# Changing a minibinder against WcaF

The target is the putative colanic acid biosynthesis acetyltransferase WcaF.

Target sequence: MNTQEREHQLPRTTDVRHRFPLRIQVARVIWGIAFVLFYRPFAIRLFRKWRVLILRLFGAKVSWSATIHSNVKIWAPWNLEVGPFSCIGPEVDCYNQGKIVIGANSTISQKVYLCASSHDYTSPSHPLTLNPISIGSRVWVAADAFVGPGVMIDDGVVVGARAVVVKSLDSWKVFAGNPCKFVKERKFI

Starting binder: QDFFDFSEEDFEEMQEFFEEQGLSPEDFEEANPEYGSFYAEDGIEAYENGNKEQAFFLMYQAYLQQ

Structure prediction before any mutation:
């Protein structure tokens, strides 16, 4: 029996897509317009539920009790999930080409960068990879932290300011620094 | 109601909580003080919803902006 079965053509650079489907490209343009006109100008607390409504209209799974500030950058609302009573602070970048999921009662402080995509540098074409971020419940991510692609931050974690999180973090612990390292067990109040 | 006026006991409890977590004042400092009022409002809501821990985090952020 000849073992030279017809090889399907190997993936080549022509088979790698460096951009999203047209549907997504159009949706992003429409979202960009809606963000400027109907989201960002509505900054004060009175409009908190209005901002939630706008995000949900664009496919986000955001609890009505969540607070997402008006100047939070969201790449794609349809890739965002935010549980009850969670807060996303000012100037956070939800770079959610891949999905970002945040549980309940969690706080993402100002200027945190959540990066849910990367490029596969081991492949010749360096294709875009979509690496979801999962943040649990009762998590606090302090100011200016970076959360890398594919990271899972389990329940009860505290991430110190300016930490660089490139590995998943186990529940009920405090981590800090660059690189992000275990500091101590978290104490309940 | 004035959630910016923590009792001395509340502030001491909050400081002890953060010190036991290995956090220093530099870990909480906000680079942009204009966001302090948003943190205070979010903290009030968290407190009213019974989330004392989240309220502490948010109120301490607001306190640092004073």
């Amino acid at each position: 029996m000849n073992t030279q079965e017809r090889e399907h053509q190997l993936p080549r650079t022509t088979d790698v897509r460096h951009r999203f489907p047209l549907r997504i490209q159009v949706a992003r343009v429409i979202w960009g317009i809606a963000f400027v006109l109907f989201y960002r100008p509505f900054a004060i607390r009175l409009f908190r539920k209005w901002r939630v409504l706008i995000l949900r209209l664009f496919g986000a799974k955001v609890s009505w009790s969540a607070t997402i500030h008006s100047n939070v950058k969201i790449w794609a609302p349809w890739n965002l999930e935010v549980g009850p009573f969670s807060c996303i602070g000012p100037e956070v970048d939800c770079y959610n080409q891949g999905k970002i999921v945040i549980g309940a009662n969690s706080t993402i402080s100002q200027k945190v960068y959540l990066c849910a995509s990367s490029h596969d540098y081991t492949s010749p074409s360096h294709p875009l990879t979509l690496n979801p971020i999962s943040i649990g419940s009762r998590v606090w991510v302090a100011a200016d932290a970076f959360v890398g692609p594919g990271v899972m931050i389990d329940d009860g974690v505290v991430v110190g300011a300016r930490a660089v999180v490139v590995k998943s973090l186990d529940s009920w612990k405090v981590f800090a620094g660059n690189p992000c390292k275990f500091v101590k067990e978290r104490k309940f109040i | 109601q004035d959630f910016f006026d923590f009792s001395e006991e509340d502030f001491e409890e909050m400081q002890e909580f953060f010190e036991e977590q290995g956090l220093s004042p530099e870990d909480f400092e906000e680079a942009n003080p204009e966001y302090g009022s948003f943190y205070a409002e979010d903290g009030i809501e968290a407190y009213e919803n019974g989330n004392k821990e989240q309220a502490f985090f948010l109120m301490y952020q607001a306190y640092l902006q004073q």

All structures and binding outcomes here are computed predictions, not measurements.

## Tyrosine 35 to phenylalanine, phenylalanine 57 to isoleucine

Following these changes, how does the binder compare with its parent, the starting design?

Result: It is predicted to bind comparably, so the parent stays. Binder position 35 loses a hydroxyl and 57 an aromatic ring, but neither design is placed reliably enough to read contacts.

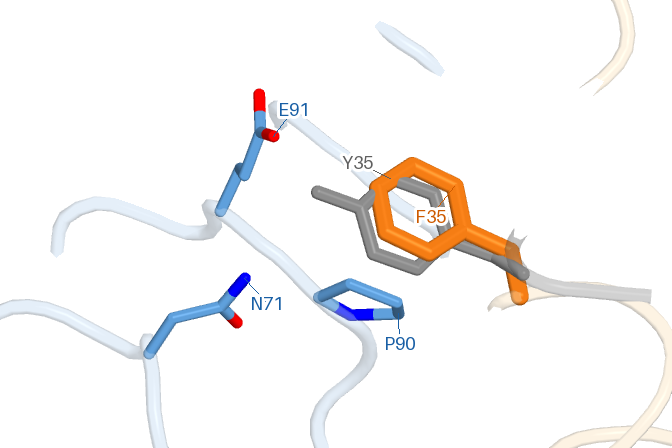
Tyrosine 35 to phenylalanine near target Asn71, Pro90 and Glu91, with the old side chain gray, the new orange and the target blue. Here and below, any dashes link polar atoms that lie close in one sampled model; some don't hold up in repeat predictions, and the text doesn't count them.

## Phenylalanine 28 to leucine, tyrosine 35 to leucine, asparagine 49 to histidine, glutamate 53 to isoleucine

Is this mutant affinity-enhancing, affinity-reducing or neutral?

Result: Affinity-reducing, by prediction, and it is dropped. The binder gives up aromatic rings at 28 and 35 and a charge at 53, but without a dependable pose the cause stays open.

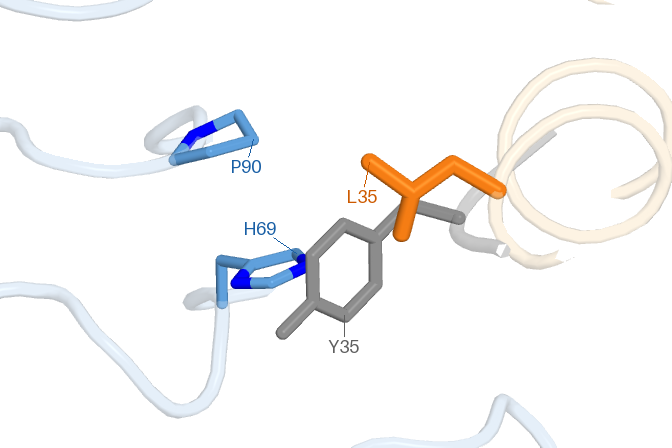
Tyrosine 35 to leucine near target His69 and Pro90, the parent overlaid on the mutant's pose.

## Alanine 31 to threonine, tyrosine 39 to glutamine

How would binding shift with these changes?

Result: It is expected to weaken, so the parent stays. Both new binder side chains are polar, and their placement is too uncertain to explain the loss.

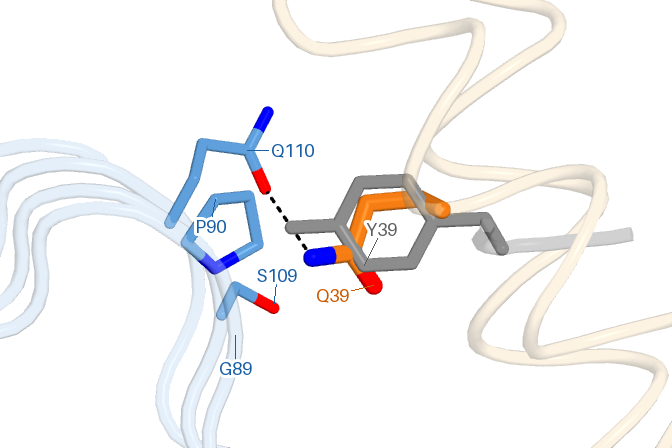
Tyrosine 39 to glutamine near target Gly89, Pro90, Ser109 and Gln110.

## Aspartate 42 to glutamine, asparagine 51 to aspartate, glutamate 53 to aspartate, leucine 58 to asparagine

Does this mutant gain or lose affinity?

Result: It gains greatly in predicted affinity and becomes the parent. A well-defined pose appears. Binder Asp51 and Asp53 form salt bridges with target Arg138 and Arg186, respectively. Binder Gln42, Asp51 and Asn58 hydrogen-bond to target Thr67, Asn105 and Thr107, in that order. Matching acids to arginines plausibly anchors the binder, though no change is tested alone.

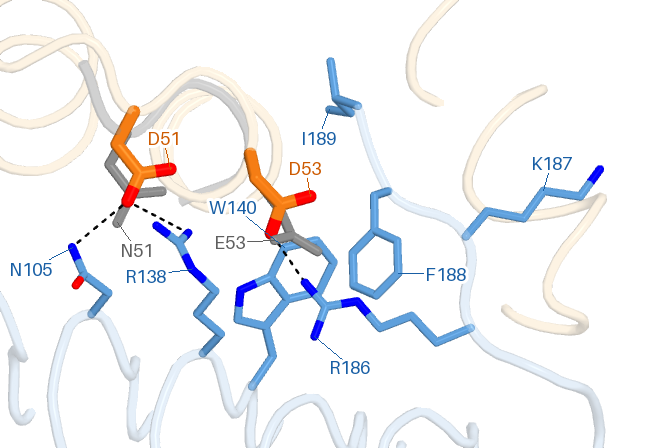
Glutamate 53 to aspartate and asparagine 51 to aspartate near target Asn105, Arg138, Trp140 and Arg186.

## Aspartate 27 to phenylalanine, glutamate 29 to glycine, serine 37 to glutamate, methionine 59 to leucine

How does this mutant compare with the parent?

Result: It is predicted to bind better and is carried forward. Binder loop position 27 keeps its backbone hydrogen bond to target Ala161, and the new ring lies against target Val159, Gly160, Val174 and Ala176. This nonpolar patch plausibly suits a ring better than an acid. The other changed positions make little or no contact.

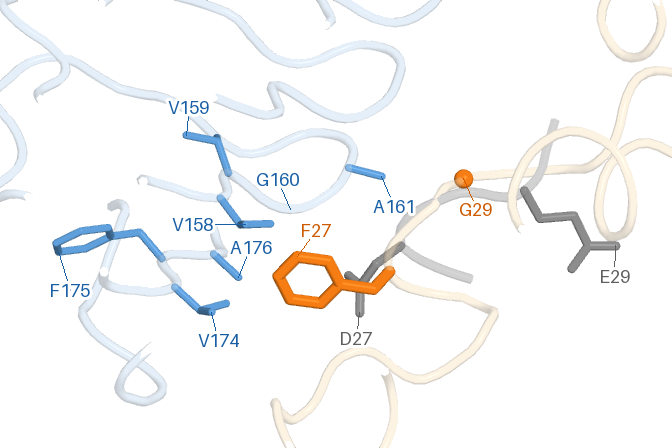
Aspartate 27 to phenylalanine and glutamate 29 to glycine near target Val159, Gly160, Ala161 and Val174.

## Glutamate 20 to aspartate, tyrosine 35 to asparagine, phenylalanine 38 to methionine, asparagine 49 to phenylalanine

Do these changes enhance affinity, reduce it or leave it alone?

Result: They reduce predicted affinity and are discarded. In the binder's second helix, Phe38 covers target Thr67, His69 and Cys87 through Pro90; methionine reaches only Thr67 and Cys87. Binder Asn35 loses tyrosine's hydrogen bond to target Glu91, and binder Asp20 the salt bridge to target Lys187. New packing of binder Phe49 on target Phe85 apparently cannot compensate.

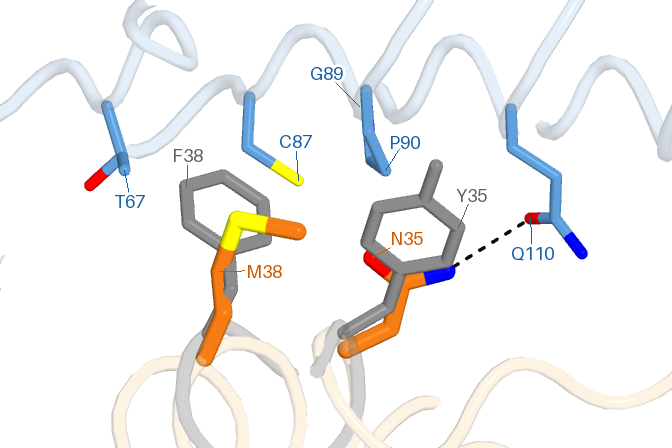
Phenylalanine 38 to methionine and tyrosine 35 to asparagine near target Thr67, Cys87, Pro90 and Gln110, the parent overlaid on the mutant's pose.

## Glutamate 41 to alanine, phenylalanine 56 to serine

What would these smaller side chains do to binding?

Result: Predicted binding hardly shifts, and the parent stays. Binder Ala41 still touches target Arg45, while binder Ser56 gives up the ring's contact with target Ile189. That contact and the acid at 41 both look dispensable.

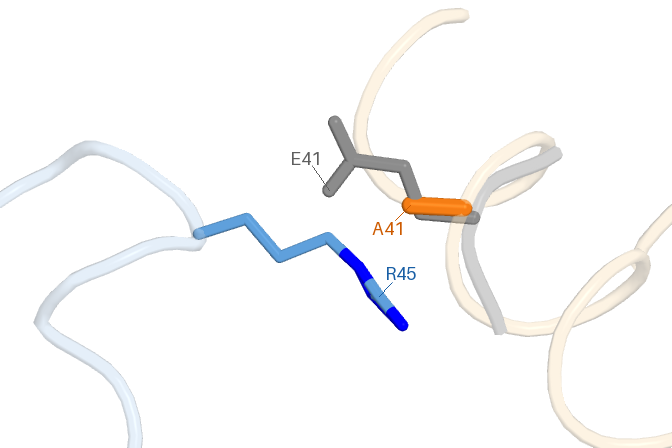
Glutamate 41 to alanine beside target Arg45.

## Phenylalanine 28 to tyrosine, glutamate 30 to glutamine, asparagine 49 to aspartate, phenylalanine 56 to arginine

Is affinity gained or lost here?

Result: Much predicted affinity is lost, and the mutant is dropped. Binder Phe28 rests on target Trp140, whereas tyrosine sits against target Ala143; its hydroxyl may fit the original site poorly. Binder Gln21 also loses its hold on target Lys187, though binder Arg56 gains a hydrogen bond to target Ile189's backbone.

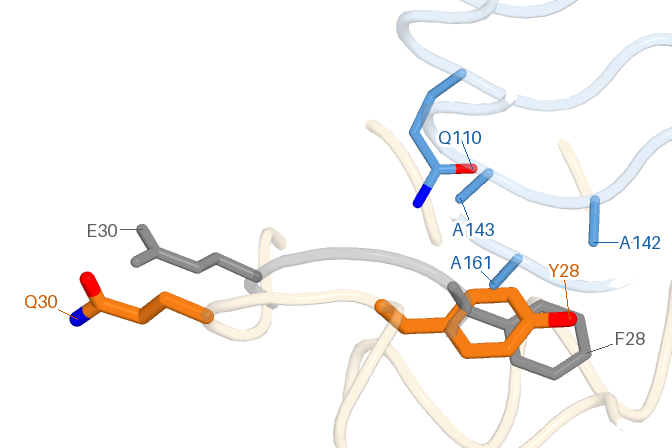
Phenylalanine 28 to tyrosine and glutamate 30 to glutamine near target Gln110, Ala143 and Ala161, the parent overlaid on the mutant's pose.

## Glycine 22 to alanine, leucine 23 to valine, glutamate 30 to methionine, phenylalanine 38 to leucine

Following these changes, how does the binder fare?

Result: It is predicted to bind far worse, so the parent stays. No reliable pose remains. In the parent, binder Leu23 contacts target Val158 and Val174, and binder Phe38 spans a broad patch. Shrinking both may undo the packing, but their shares cannot be separated.

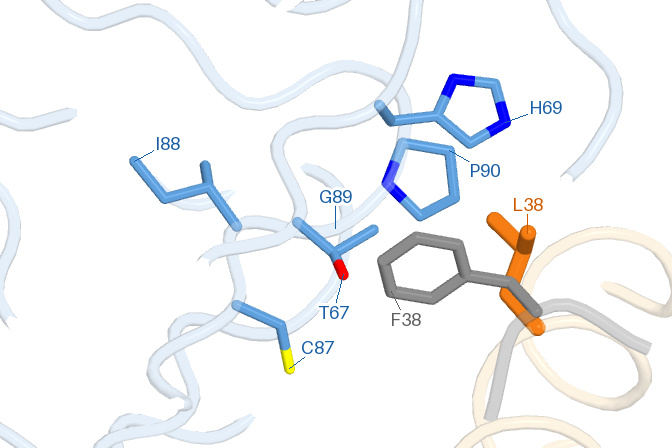
Phenylalanine 38 to leucine near target Thr67, His69, Cys87 and Pro90, the mutant overlaid on the parent's pose.

## Phenylalanine 17 to leucine, glutamate 19 to leucine, glutamate 45 to glutamine, phenylalanine 57 to leucine

Is this set enhancing, reducing or neutral for affinity?

Result: Reducing, in the model, and it is not kept. Binder position 17 loses target Ile189, and 57, in the third helix, keeps target Trp140 but loses Arg186. Leucine is greasy too, yet may lack the rings' reach.

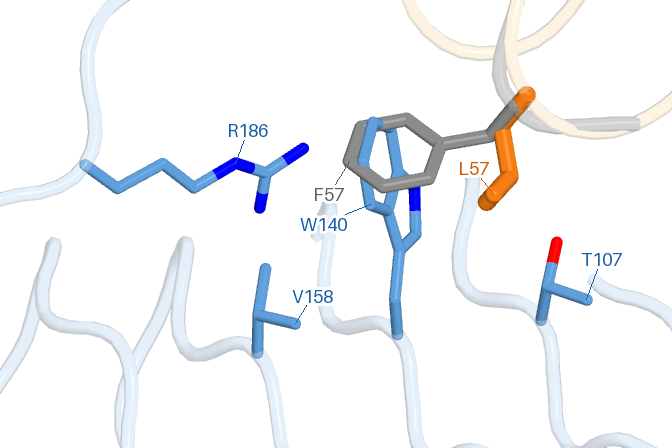
Phenylalanine 57 to leucine near target Thr107, Trp140, Val158 and Arg186.

## Tyrosine 39 to aspartate, lysine 52 to alanine, aspartate 53 to glutamate, asparagine 58 to lysine

How would binding respond to these changes?

Result: It is expected to weaken sharply, so the parent stays. Binder Tyr39 packs against target Ser109 and Gln110 and hydrogen-bonds to the latter; aspartate does none of this. Binder Ala52 loses target Ile189. Binder Glu53 keeps the arginine salt bridges and Lys58 still touches target Trp140, making positions 39 and 52 the likelier causes.

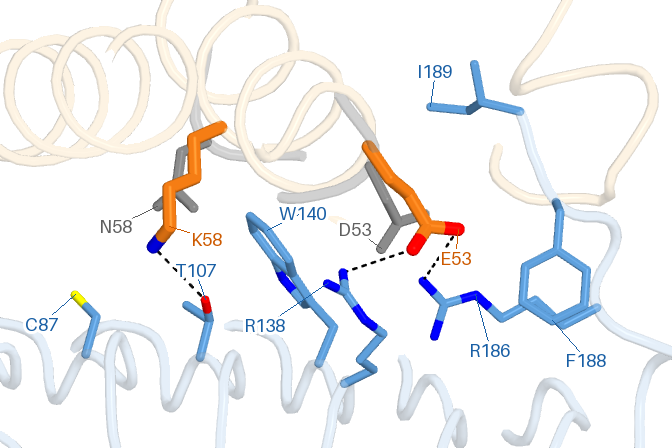
Aspartate 53 to glutamate and asparagine 58 to lysine near target Arg138, Trp140 and Arg186.

## Glutamate 19 to aspartate, glycine 22 to alanine, phenylalanine 27 to leucine, phenylalanine 57 to tyrosine

Does the binder gain or lose affinity?

Result: It loses predicted affinity, and the changes are dropped. Binder Leu27 keeps the backbone bond but packs only against target Gly160. Binder Tyr57 trades target Arg186 for Thr107 and a hydrogen bond to Ser109. Either could contribute.

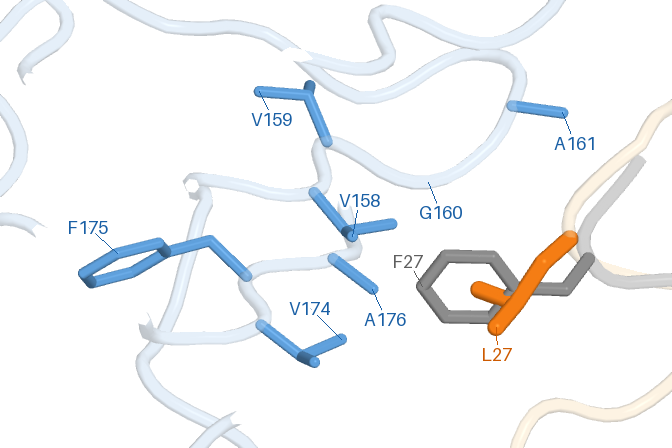
Phenylalanine 27 to leucine near target Val159, Gly160, Val174 and Ala176.

## Glutamate 20 to tyrosine, phenylalanine 27 to isoleucine, glutamine 42 to methionine, glutamine 61 to methionine

How does this binder measure up to the parent?

Result: It is predicted to bind worse and is set aside. Binder Ile27 covers as little as leucine. The methionines forfeit hydrogen bonds to target Thr67 and Ser109, and binder Tyr20 cannot form a salt bridge with target Lys187. These polar partners may be poorly served by greasier side chains.

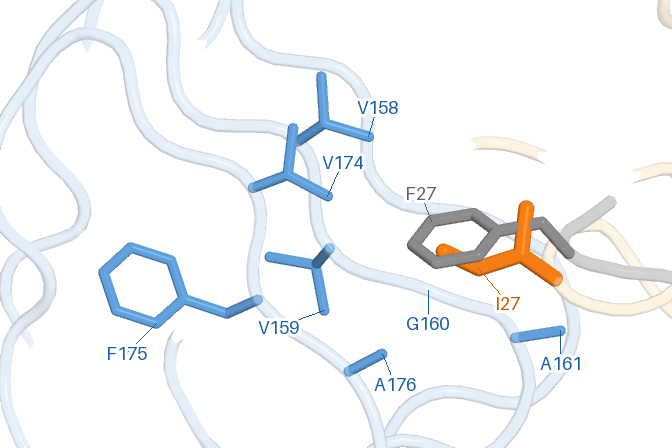
Phenylalanine 27 to isoleucine near target Val159, Gly160, Ala161 and Val174.

## Phenylalanine 27 to tryptophan, tyrosine 35 to tryptophan

Do larger rings enhance affinity, reduce it or make no difference?

Result: They reduce predicted affinity, so the parent stays. Binder Trp27 retains much of the packing but loses the backbone bond to target Ala161, perhaps because its bulk displaces the loop. Binder Trp35 touches target Glu91 without tyrosine's hydrogen bond.

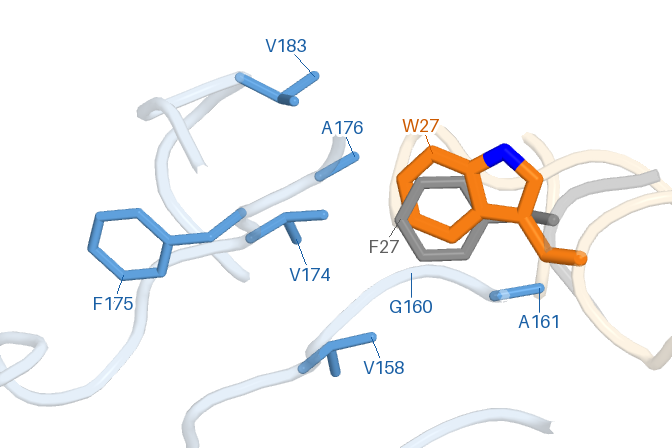
Phenylalanine 27 to tryptophan near target Gly160, Ala161, Val174 and Ala176.

## Phenylalanine 38 to glutamine, glutamine 42 to methionine, asparagine 49 to leucine, glutamine 65 to serine

Which way would these changes move binding?

Result: It is expected to weaken greatly, and the mutant is dropped. Binder Gln38 hydrogen-bonds to target His69 but abandons the rest of the ring's patch, and binder Met42 again lacks the bond to target Thr67. A polar contact seems poor payment for broad packing.

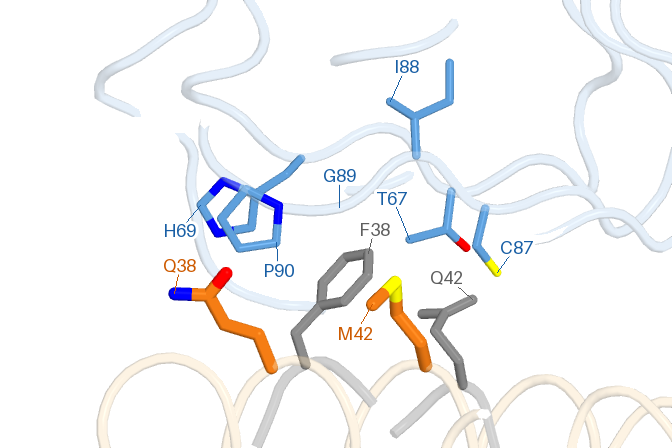
Phenylalanine 38 to glutamine and glutamine 42 to methionine near target Thr67, His69, Cys87 and Pro90.

## Glutamate 20 to glutamine, tyrosine 35 to glutamate, glutamine 54 to asparagine, asparagine 58 to glutamine

Does affinity rise or fall?

Result: Predicted affinity falls, so the parent stays. Binder Glu35 puts a negative charge beside target Glu91, replacing a hydrogen bond with likely repulsion. Salt bridges from binder positions 20 and 53 to target Lys187 and Arg186, respectively, also disappear.

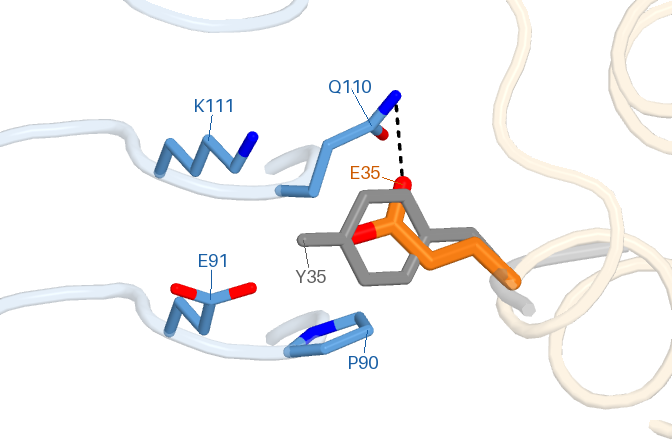
Tyrosine 35 to glutamate near target Pro90, Glu91, Gln110 and Lys111.

## Phenylalanine 27 to histidine, glutamate 45 to phenylalanine, asparagine 49 to glutamine, glutamine 54 to phenylalanine

Following these changes, how does binding compare?

Result: It is predicted to be comparable, and the parent stays. Binder His27 keeps the backbone bond but loses the packing, while binder Phe54 gives up hydrogen bonds to target Phe85 and Asn105. New packing of binder Phe45 on target Phe85 may compensate, but the contacts do not settle why binding holds.

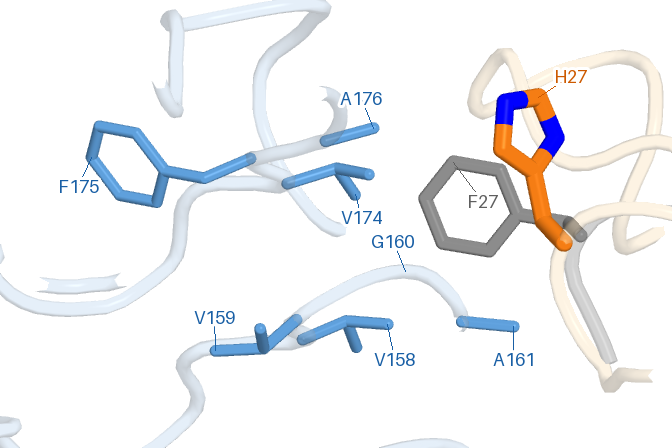
Phenylalanine 27 to histidine near target Val159, Gly160, Ala161 and Val174.

## Glycine 22 to glutamate, glutamate 34 to serine

Is this mutant affinity-enhancing, affinity-reducing or neutral?

Result: Affinity-enhancing, by prediction, and it is kept. Binder Gly22, in a loop, only grazes target Lys184; glutamate forms a salt bridge with it. Binder position 34 has no lasting contact either way, so the charge pair is the likelier cause, though not isolated.

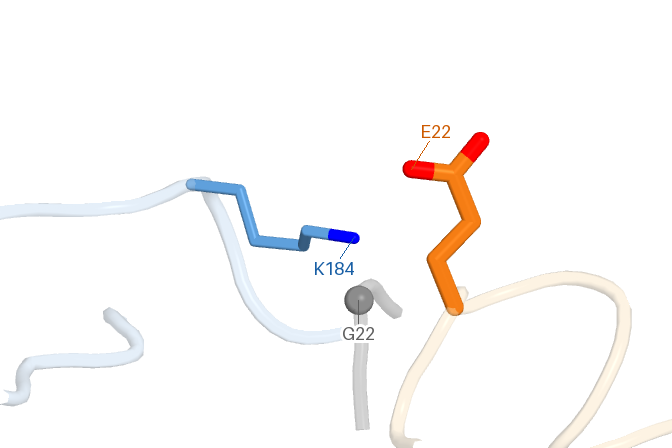
Glycine 22 to glutamate beside target Lys184.

## What the target wants

That mutant is the best overall, predicted to bind far better than the start.

Final binder: QDFFDFSEEDFEEMQEFFEEQELSPEFFGEANPSYGEFYAEQGIEAYENGDKDQAFFNLYQAYLQQ

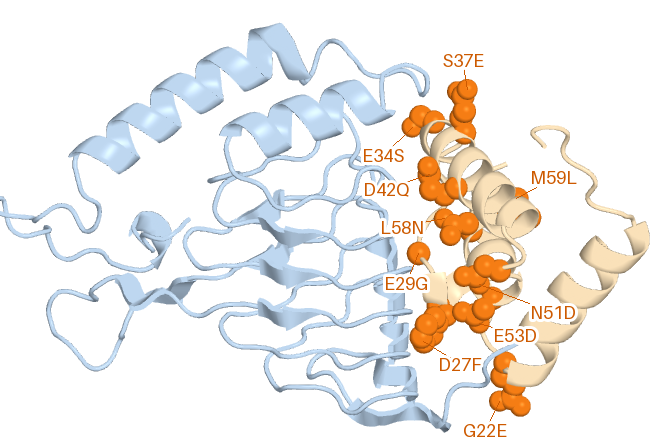
The final complex, target pale blue and binder pale orange, with side chains that differ from the start as orange spheres.

The predictions favor acids at binder positions 22, 51 and 53, facing target Lys184, Arg138 and Arg186. They favor binder Phe38 across target Cys87 to Pro90, Phe28 and Phe57 against target Trp140, and Phe27 on the patch around target Val174, although histidine at 27 is tolerated alongside other changes. Binder Tyr35, Tyr39 and Gln42 combine packing with hydrogen bonds to target Glu91, Gln110 and Thr67, respectively. Binder positions 41 and 56 accept small side chains.

Since changes always come in groups, the cautions are inferences: avoid replacing the ring at binder position 38, shrinking its tyrosines, putting aliphatic side chains or tryptophan at 27, or placing an acid beside target Glu91.